Designing a minibinder against an amidohydrolase-related protein

The target is an amidohydrolase-related domain-containing protein, and the sequence shown may be one domain of it. All structures and outcomes described here are computed predictions, and none has been measured.

Target sequence: MPMPKDIRVVDTMLGIPTRANRSDWYDWFKPLLRDAESRQAFEMPAQYMFKGVPKIEECDDYIAWTVEQMDRFNIDKALVGFAEQPHEIEAKERFPDRFFFDAPIDPNKGMDEVRRIKRLHRDYGISAISVFPSGTFPQVPINHKYMFPIYAAAVELDIPILINVGIPGPRIPMENQKVEHLDEICWFFPDLKIVMRHGAEPWDDLAVKLMLKWPNLYYSTSAFAPKHYPKSIIKYANSRGADKIIYAGYFPMGLSLDRIFGELENVPFNDDVWPKFLRDNARRVFKLD

Starting design: MDPRDLNDEERVAFLRFMDELDGYGIARRQAEDDGEADDMPTFAEFAVQELGHYAEVFASRLS

This is the structural model for those sequences.
């Protein structure tokens, strides 16, 4: 069924670009990368950047530019990561109706992280928290005891946690974010809203079964080009899962909005799924009204 | 440099960059399977876009 063009879209993973100094800080991210190809790409950024780089337009105001890109595709609100950066605070102040925020968390920090989550919620009104289990240092599985204070804080504040699940993109161990770990968490924290991110592959069939089982488990399409949306997810959205599947793009981190919205036209969602997928599910889960 | 030696602001920036790298890696792997990787930012282009968010955070460590 064709995608409706009049839906005021909510995108649950979008970034605001900025200009940056390309210094040697890349070494801070290497400890989790073991293969030579990944490490080499980190070590040669300046030479590599100029050879194959698409022309990114210089502009004086990347926040307004981002809003302009959102407007091109009728994206009314976008979820942006929040780490108290000046441009994030400015985006919140200048465009309070266009952005909402999730805070990435480090489960290794214990109660200091719980206090930080509560402070960010109180002082900045963050709408969610997020974790990449295989990307923490040391790595912390979804069902590890270090996560439990974080889950308890999210329940107390009534905000969702977004959790990367499935095979991670970098060449790092996948065990920490296997979909099966969510079964225990949904059982132990029945009031916790969990949004699965980044595809859940190859356990997308299991992700569907867990969403059928657990009322507060959700799935977002972040990092997937629409032609790659798992067939099990599309089938579920068209049947009992219409209220569980949430649109997320990934612009500008790996996908252009032109590609996303061009390919969305071909996703075989039923007519009644489109407004839920593009807007209503996110508005309900993130309490955007 | 050891990620455990980062202050709180730097540590959150590190975590956010790792999360963004996660999704980039997934999208790039799909594009490579399709023979369409040329339509995506290279790793260097991705890193420039995303590391720019954090340059001021890490400025004191780079002097």

The starting design has 63 residues and meets the target with two helices. Along helix 1, binder R11 and R16 pair with acidic target side chains, binder D19 and D22 sit among target N164, R197 and H198, and binder I26 and Q30 rest against target F224. Helix 2 touches target T18, W25, W28 and M253, among others. Each variant is built on and compared with the best design so far, called the parent. Substitutions always refer to the binder.

Variant 1. E20Y and R61L together leave expected binding about the same. In helix 1, the tyrosine keeps the glutamate's contact with target M253 and its backbone hydrogen bond to target Y250, and also reaches target M13. Position 61, in helix 2, only grazes the target with either side chain. Neither substitution is kept.

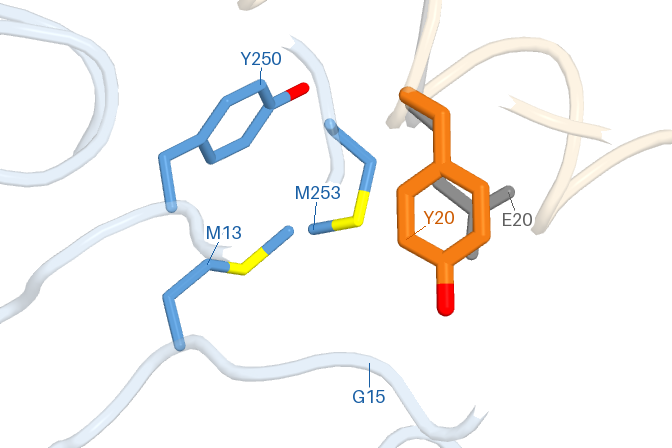
E20Y with target M13, Y250 and M253, showing the old side chain in gray, the new one in orange and target residues in blue. Here and below, any dashes link polar atoms that lie close in one sampled model; a bond that most other predictions lack is treated as absent in the text.

Variant 2. With R16I, the design is expected to bind about as well as the parent. The helix 1 arginine touches target G81, hydrogen-bonds to its backbone and forms a salt bridge with target E88. Isoleucine instead lies against target G81, F82, A83 and P104, and the binder shifts. Nonpolar packing may roughly repay the lost polar bonds. The parent stays.

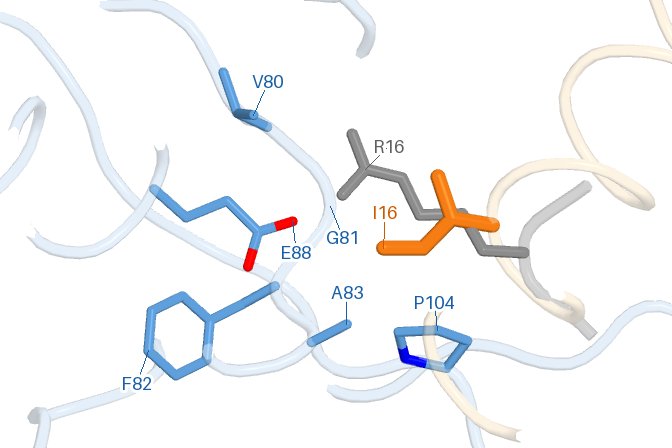
R16I beside target G81, F82, A83, E88 and P104.

Variant 3. D22A is expected to give a weaker binder. The parent's aspartate, in helix 1, fits against target F132, P170 and H198 and hydrogen-bonds to target N164 and the backbone of target G169. A methyl side chain cannot make those bonds, which is a likely cause, although the variant cannot be placed reliably on the target. It is dropped.

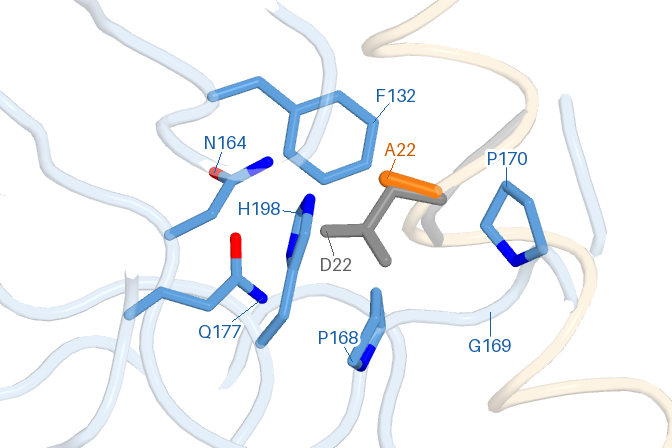
D22A among target F132, N164, G169, P170 and H198.

Variant 4. D22L puts a larger side chain at the same position, and again a weaker binder is expected, with no dependable binding geometry. Leucine is close to aspartate in shape but has no polar tip. Taken with the alanine result, this suggests that the site needs hydrogen-bond acceptors and that filling the space is not enough. Binder D22 stays.

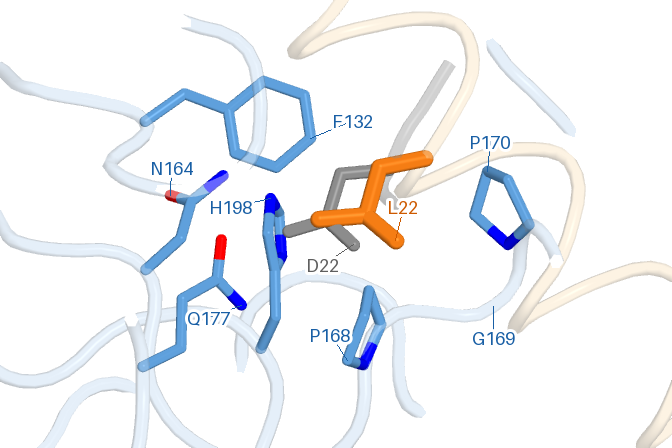
D22L among target F132, N164, G169, P170 and H198.

Variant 5. Q49V, in helix 2, is expected to make the binder neither stronger nor weaker. Glutamine touches target I56, whereas valine touches target F50, and elsewhere binder D19 loses its hydrogen bond to target H198. The exchange appears to be about even, and it is not carried forward.

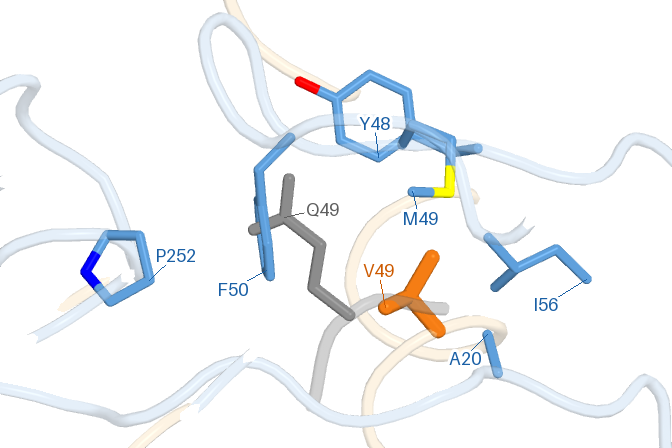
Q49V near target Y48, F50 and I56.

Variant 6. Carrying A27L and V48L, the design is expected to be a stronger binder. In helix 1, alanine only brushes target A223, while leucine reaches into a largely nonpolar pocket of target A223, F224, Y250, G254 and L255. In helix 2, position 48 goes from skimming target R22 to resting on target F42. The binder shifts, and its Q30 gains hydrogen bonds to the backbone of target A223 and A225. Filling the pocket is a plausible explanation, but this variant cannot divide the credit. Both leucines enter the parent.

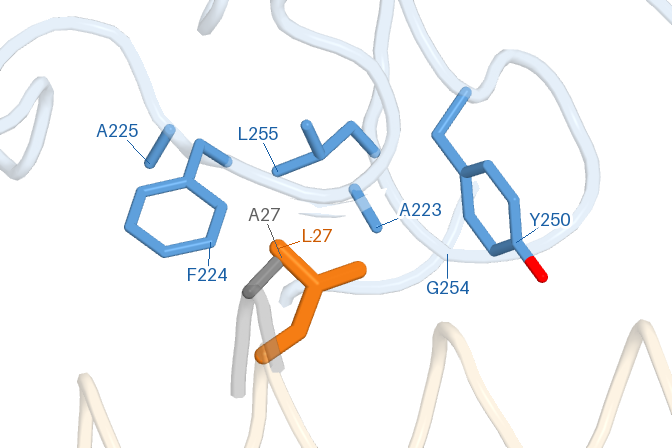
A27L with target A223, F224, Y250, G254 and L255.

Variant 7. H53Q is expected to yield a stronger binder. In the current parent, this helix 2 histidine simply leans on target R19. Glutamine lies against target P17 and hydrogen-bonds to the side chain of target T18 and the backbone of target T18 and R19, while its own backbone also bonds to that threonine. A flexible amide that both donates and accepts hydrogen bonds probably suits the exposed backbone of this loop. The substitution is kept.

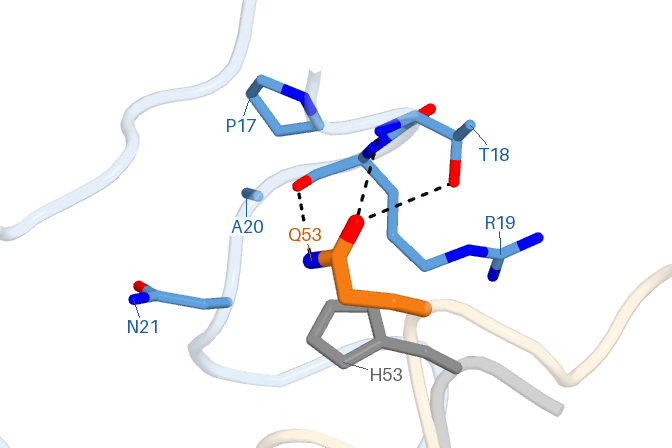
H53Q beside target P17, T18 and R19.

Variant 8. D8K and R11P, both early in helix 1, are expected to make a far weaker binder. In the parent, binder D8 hardly meets target K109, but binder R11 lies against it and forms a salt bridge with target D106. The variant has no reliable placement, so the reasons are inferred. Proline removes the salt bridge and may disrupt the helix, while lysine brings positive charge near target K109. Both are discarded.

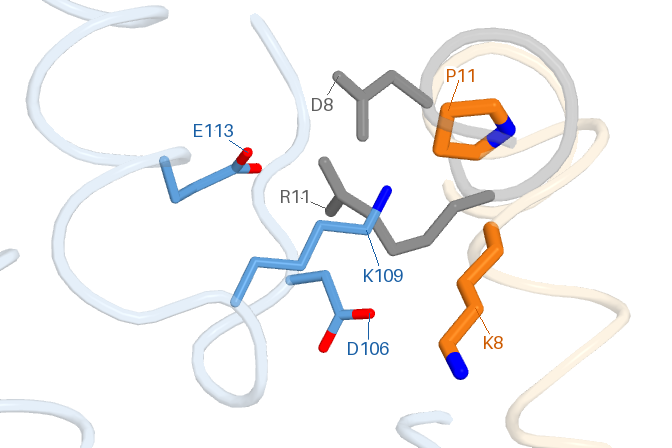
R11P and D8K with target D106, K109 and E113.

Variant 9. R16I returns alongside E45Q, and this design is expected to be a stronger binder. Isoleucine again trades the salt bridge with target E88 for packing across target G81, F82, A83 and P104, and neighbouring binder L15 gains contact with target P104 and I105. In helix 2, glutamate 45 lies against target M44 and F50, whereas glutamine only grazes target P45 and F50. Since R16I alone makes no clear difference in variant 2, the gain could come from E45Q, from the pairing or from the changed parent. Both substitutions are carried forward.

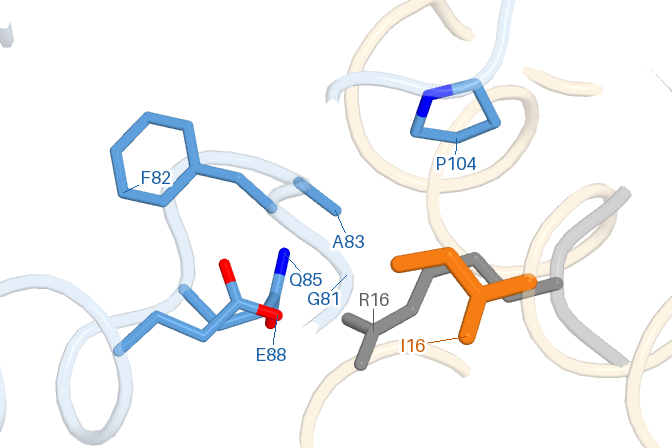
R16I with target G81, F82, A83, E88 and P104.

Variant 10. E9R, I16M and A55L give a binder expected to be about as strong as the parent. Methionine covers the same target residues as isoleucine. Position 9, in helix 1, loses its hydrogen bond to target Q85, while position 55, in helix 2, goes from brushing target R19 to packing against target R19 and W25. These effects may be small or may cancel, and none of the substitutions is kept.

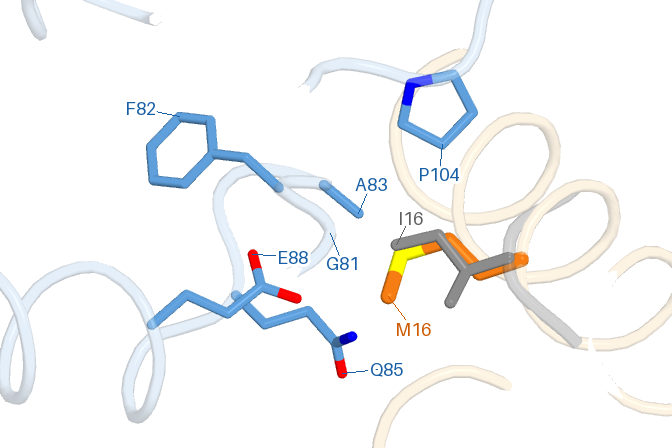
I16M next to target G81, F82, A83 and P104.

Variant 11. From E9A, V12A and Q30Y, all in helix 1, a weaker binder is expected. Alanine 9 gives up the hydrogen bond to target Q85, and alanine 12 keeps target A83 but loses target P104. Tyrosine 30 stays against target F224 and H228, exchanging bonds to the backbone of target A223 and A225 for one to target E201. The binder also shifts. Trimming two side chains may loosen the helix's hold, but the tyrosine could equally contribute. The parent is unchanged.

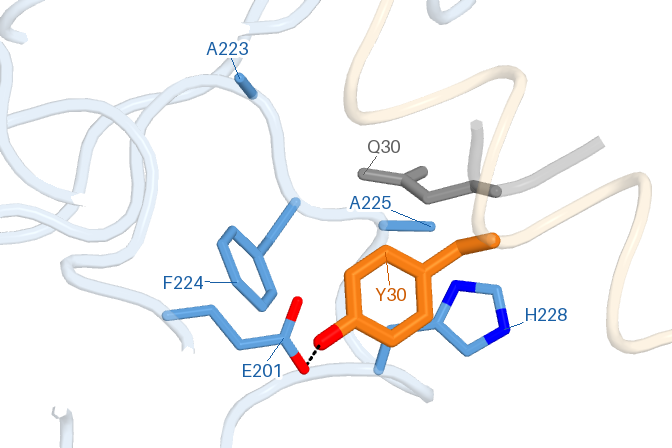
Q30Y with target E201, A223, F224, A225 and H228.

Variant 12. I16Y is expected to produce a weaker binder. Tyrosine retains most of isoleucine's packing and adds hydrogen bonds to target E88 and the backbone of target G81, F82 and A83, so its own contacts do not explain the result. Nearby, binder E9 loses its bond to target Q85 and binder V12 leaves target P104. The bulky ring may displace its neighbours, or burying its hydroxyl may be costly. Isoleucine stays.

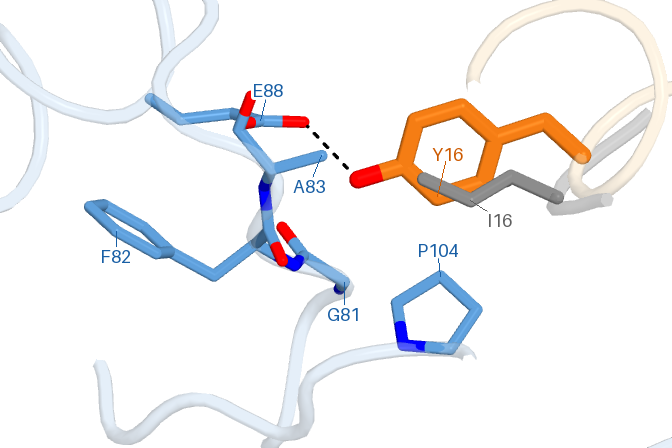
I16Y beside target G81, F82, A83, E88 and P104.

Variant 13. With D19K, D22M and P41F, the design is expected to be a far weaker binder, and it has no trustworthy placement. The parent's D19 hydrogen-bonds to target N164 and H198 and pairs with target R197, which would probably repel lysine. Methionine removes the polar tip at position 22, as alanine and leucine do. Phenylalanine replaces a loop proline that rests on target F50 and V53. Any of these could contribute, and all are dropped.

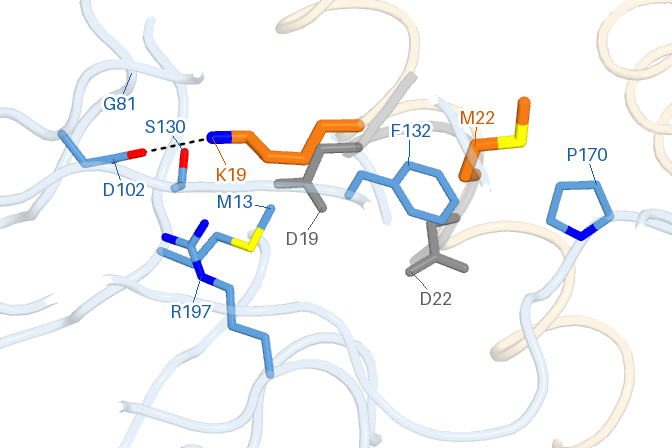
D22M and D19K with target F132, P170 and R197.

Variant 14. L27S and E56G are expected to leave the binder weaker. Serine hydrogen-bonds to the backbone of target A223 but vacates the pocket that leucine fills, and binder Q30 loses its bonds to the target backbone. Position 56 only skims target R19 before and after. The emptied pocket is the likelier cause, consistent with variant 6, though glycine may also destabilize helix 2. The parent stands.

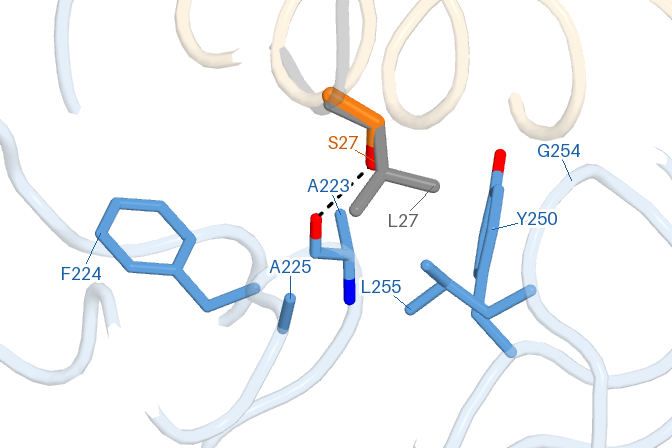
L27S with target A223, F224, Y250, G254 and L255.

Variant 15. D19N, Q30H and A55E together are expected to make a stronger binder. Asparagine 19 keeps the bonds to target N164 and Y250 and replaces the salt bridge to target R197 with a hydrogen bond, while target H198 now bonds to binder D22 instead. Histidine 30 remains against target F224 and H228 and swaps its bonds to the target backbone for one to target E201, which also pairs with binder R29. Glutamate 55 forms a salt bridge with target R19, which alanine scarcely reaches, and touches target W28. All three enter the parent, with their separate shares unresolved here.

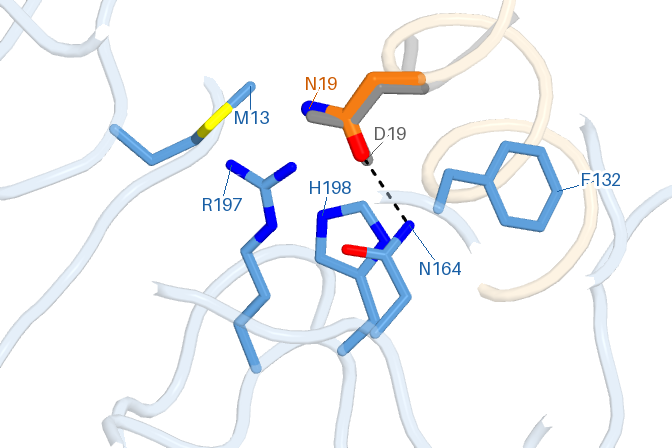
D19N among target N164, R197 and H198.

Variant 16. E55A reverses one of those substitutions, and the result is expected to be a weaker binder. Alanine touches target W25 but loses the salt bridge with target R19 and the contact with target W28. This isolates a contribution from the glutamate, probably through its charge, since leucine here brings no net gain as part of variant 10. It does not establish whether D19N or Q30H helps. The glutamate stays.

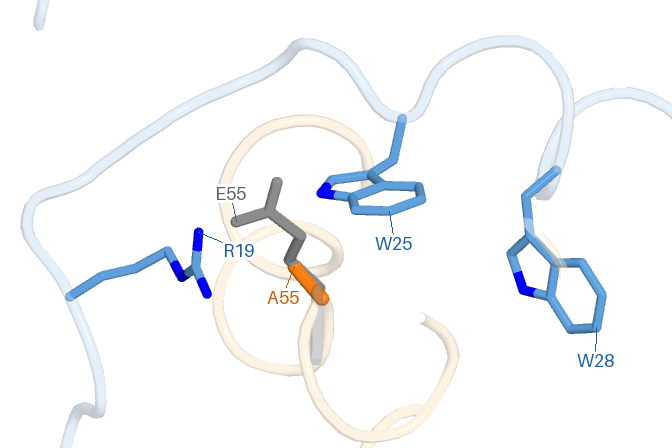
E55A with target R19, W25 and W28.

The best design overall is variant 15, which is expected to be a far stronger binder than the starting design and has a confidently predicted interface. It carries R16I, D19N, A27L, Q30H, E45Q, V48L, H53Q and A55E.

Final design: MDPRDLNDEERVAFLIFMNELDGYGILRRHAEDDGEADDMPTFAQFALQELGQYEEVFASRLS

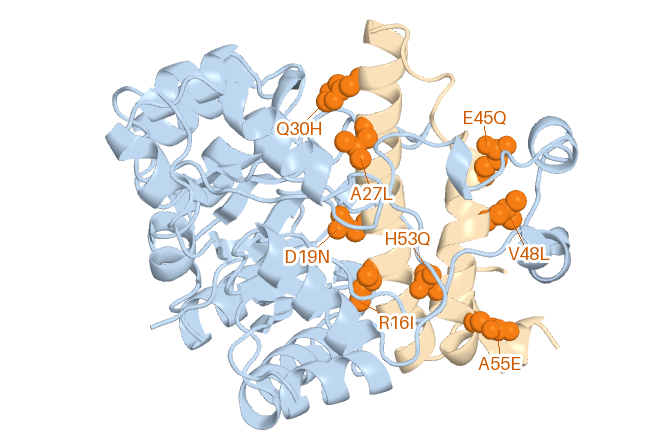
The final complex, with the target in pale blue, the binder in pale orange and side chains that differ from the start as orange spheres.

Against this target, the predictions favor a helix 1 with a polar centre and nonpolar packing on either side. At the centre, they favor aspartate at binder position 22, facing target N164, G169 and H198, and asparagine or aspartate at 19, beside target R197. On one side, leucine at 27 fills the pocket by target F224 and L255. On the other, isoleucine at 16 lies against target F82 and P104, where methionine also appears tolerated. Binder R11 pairs with target D106, and histidine or glutamine fits at 30.

On helix 2, the clearest predicted preferences are glutamine at 53, bonding to the loop at target T18, and glutamate at 55, pairing with target R19. Leucine at 48 adds nonpolar contact, ending up against target Y26, F29 and L33. The predictions disfavor nonpolar replacements at 22 and tyrosine at 16, despite the tyrosine's extra hydrogen bonds. With less certainty, because each comes with other substitutions, they also argue against lysine at 8 or 19, proline at 11 and a small polar residue at 27.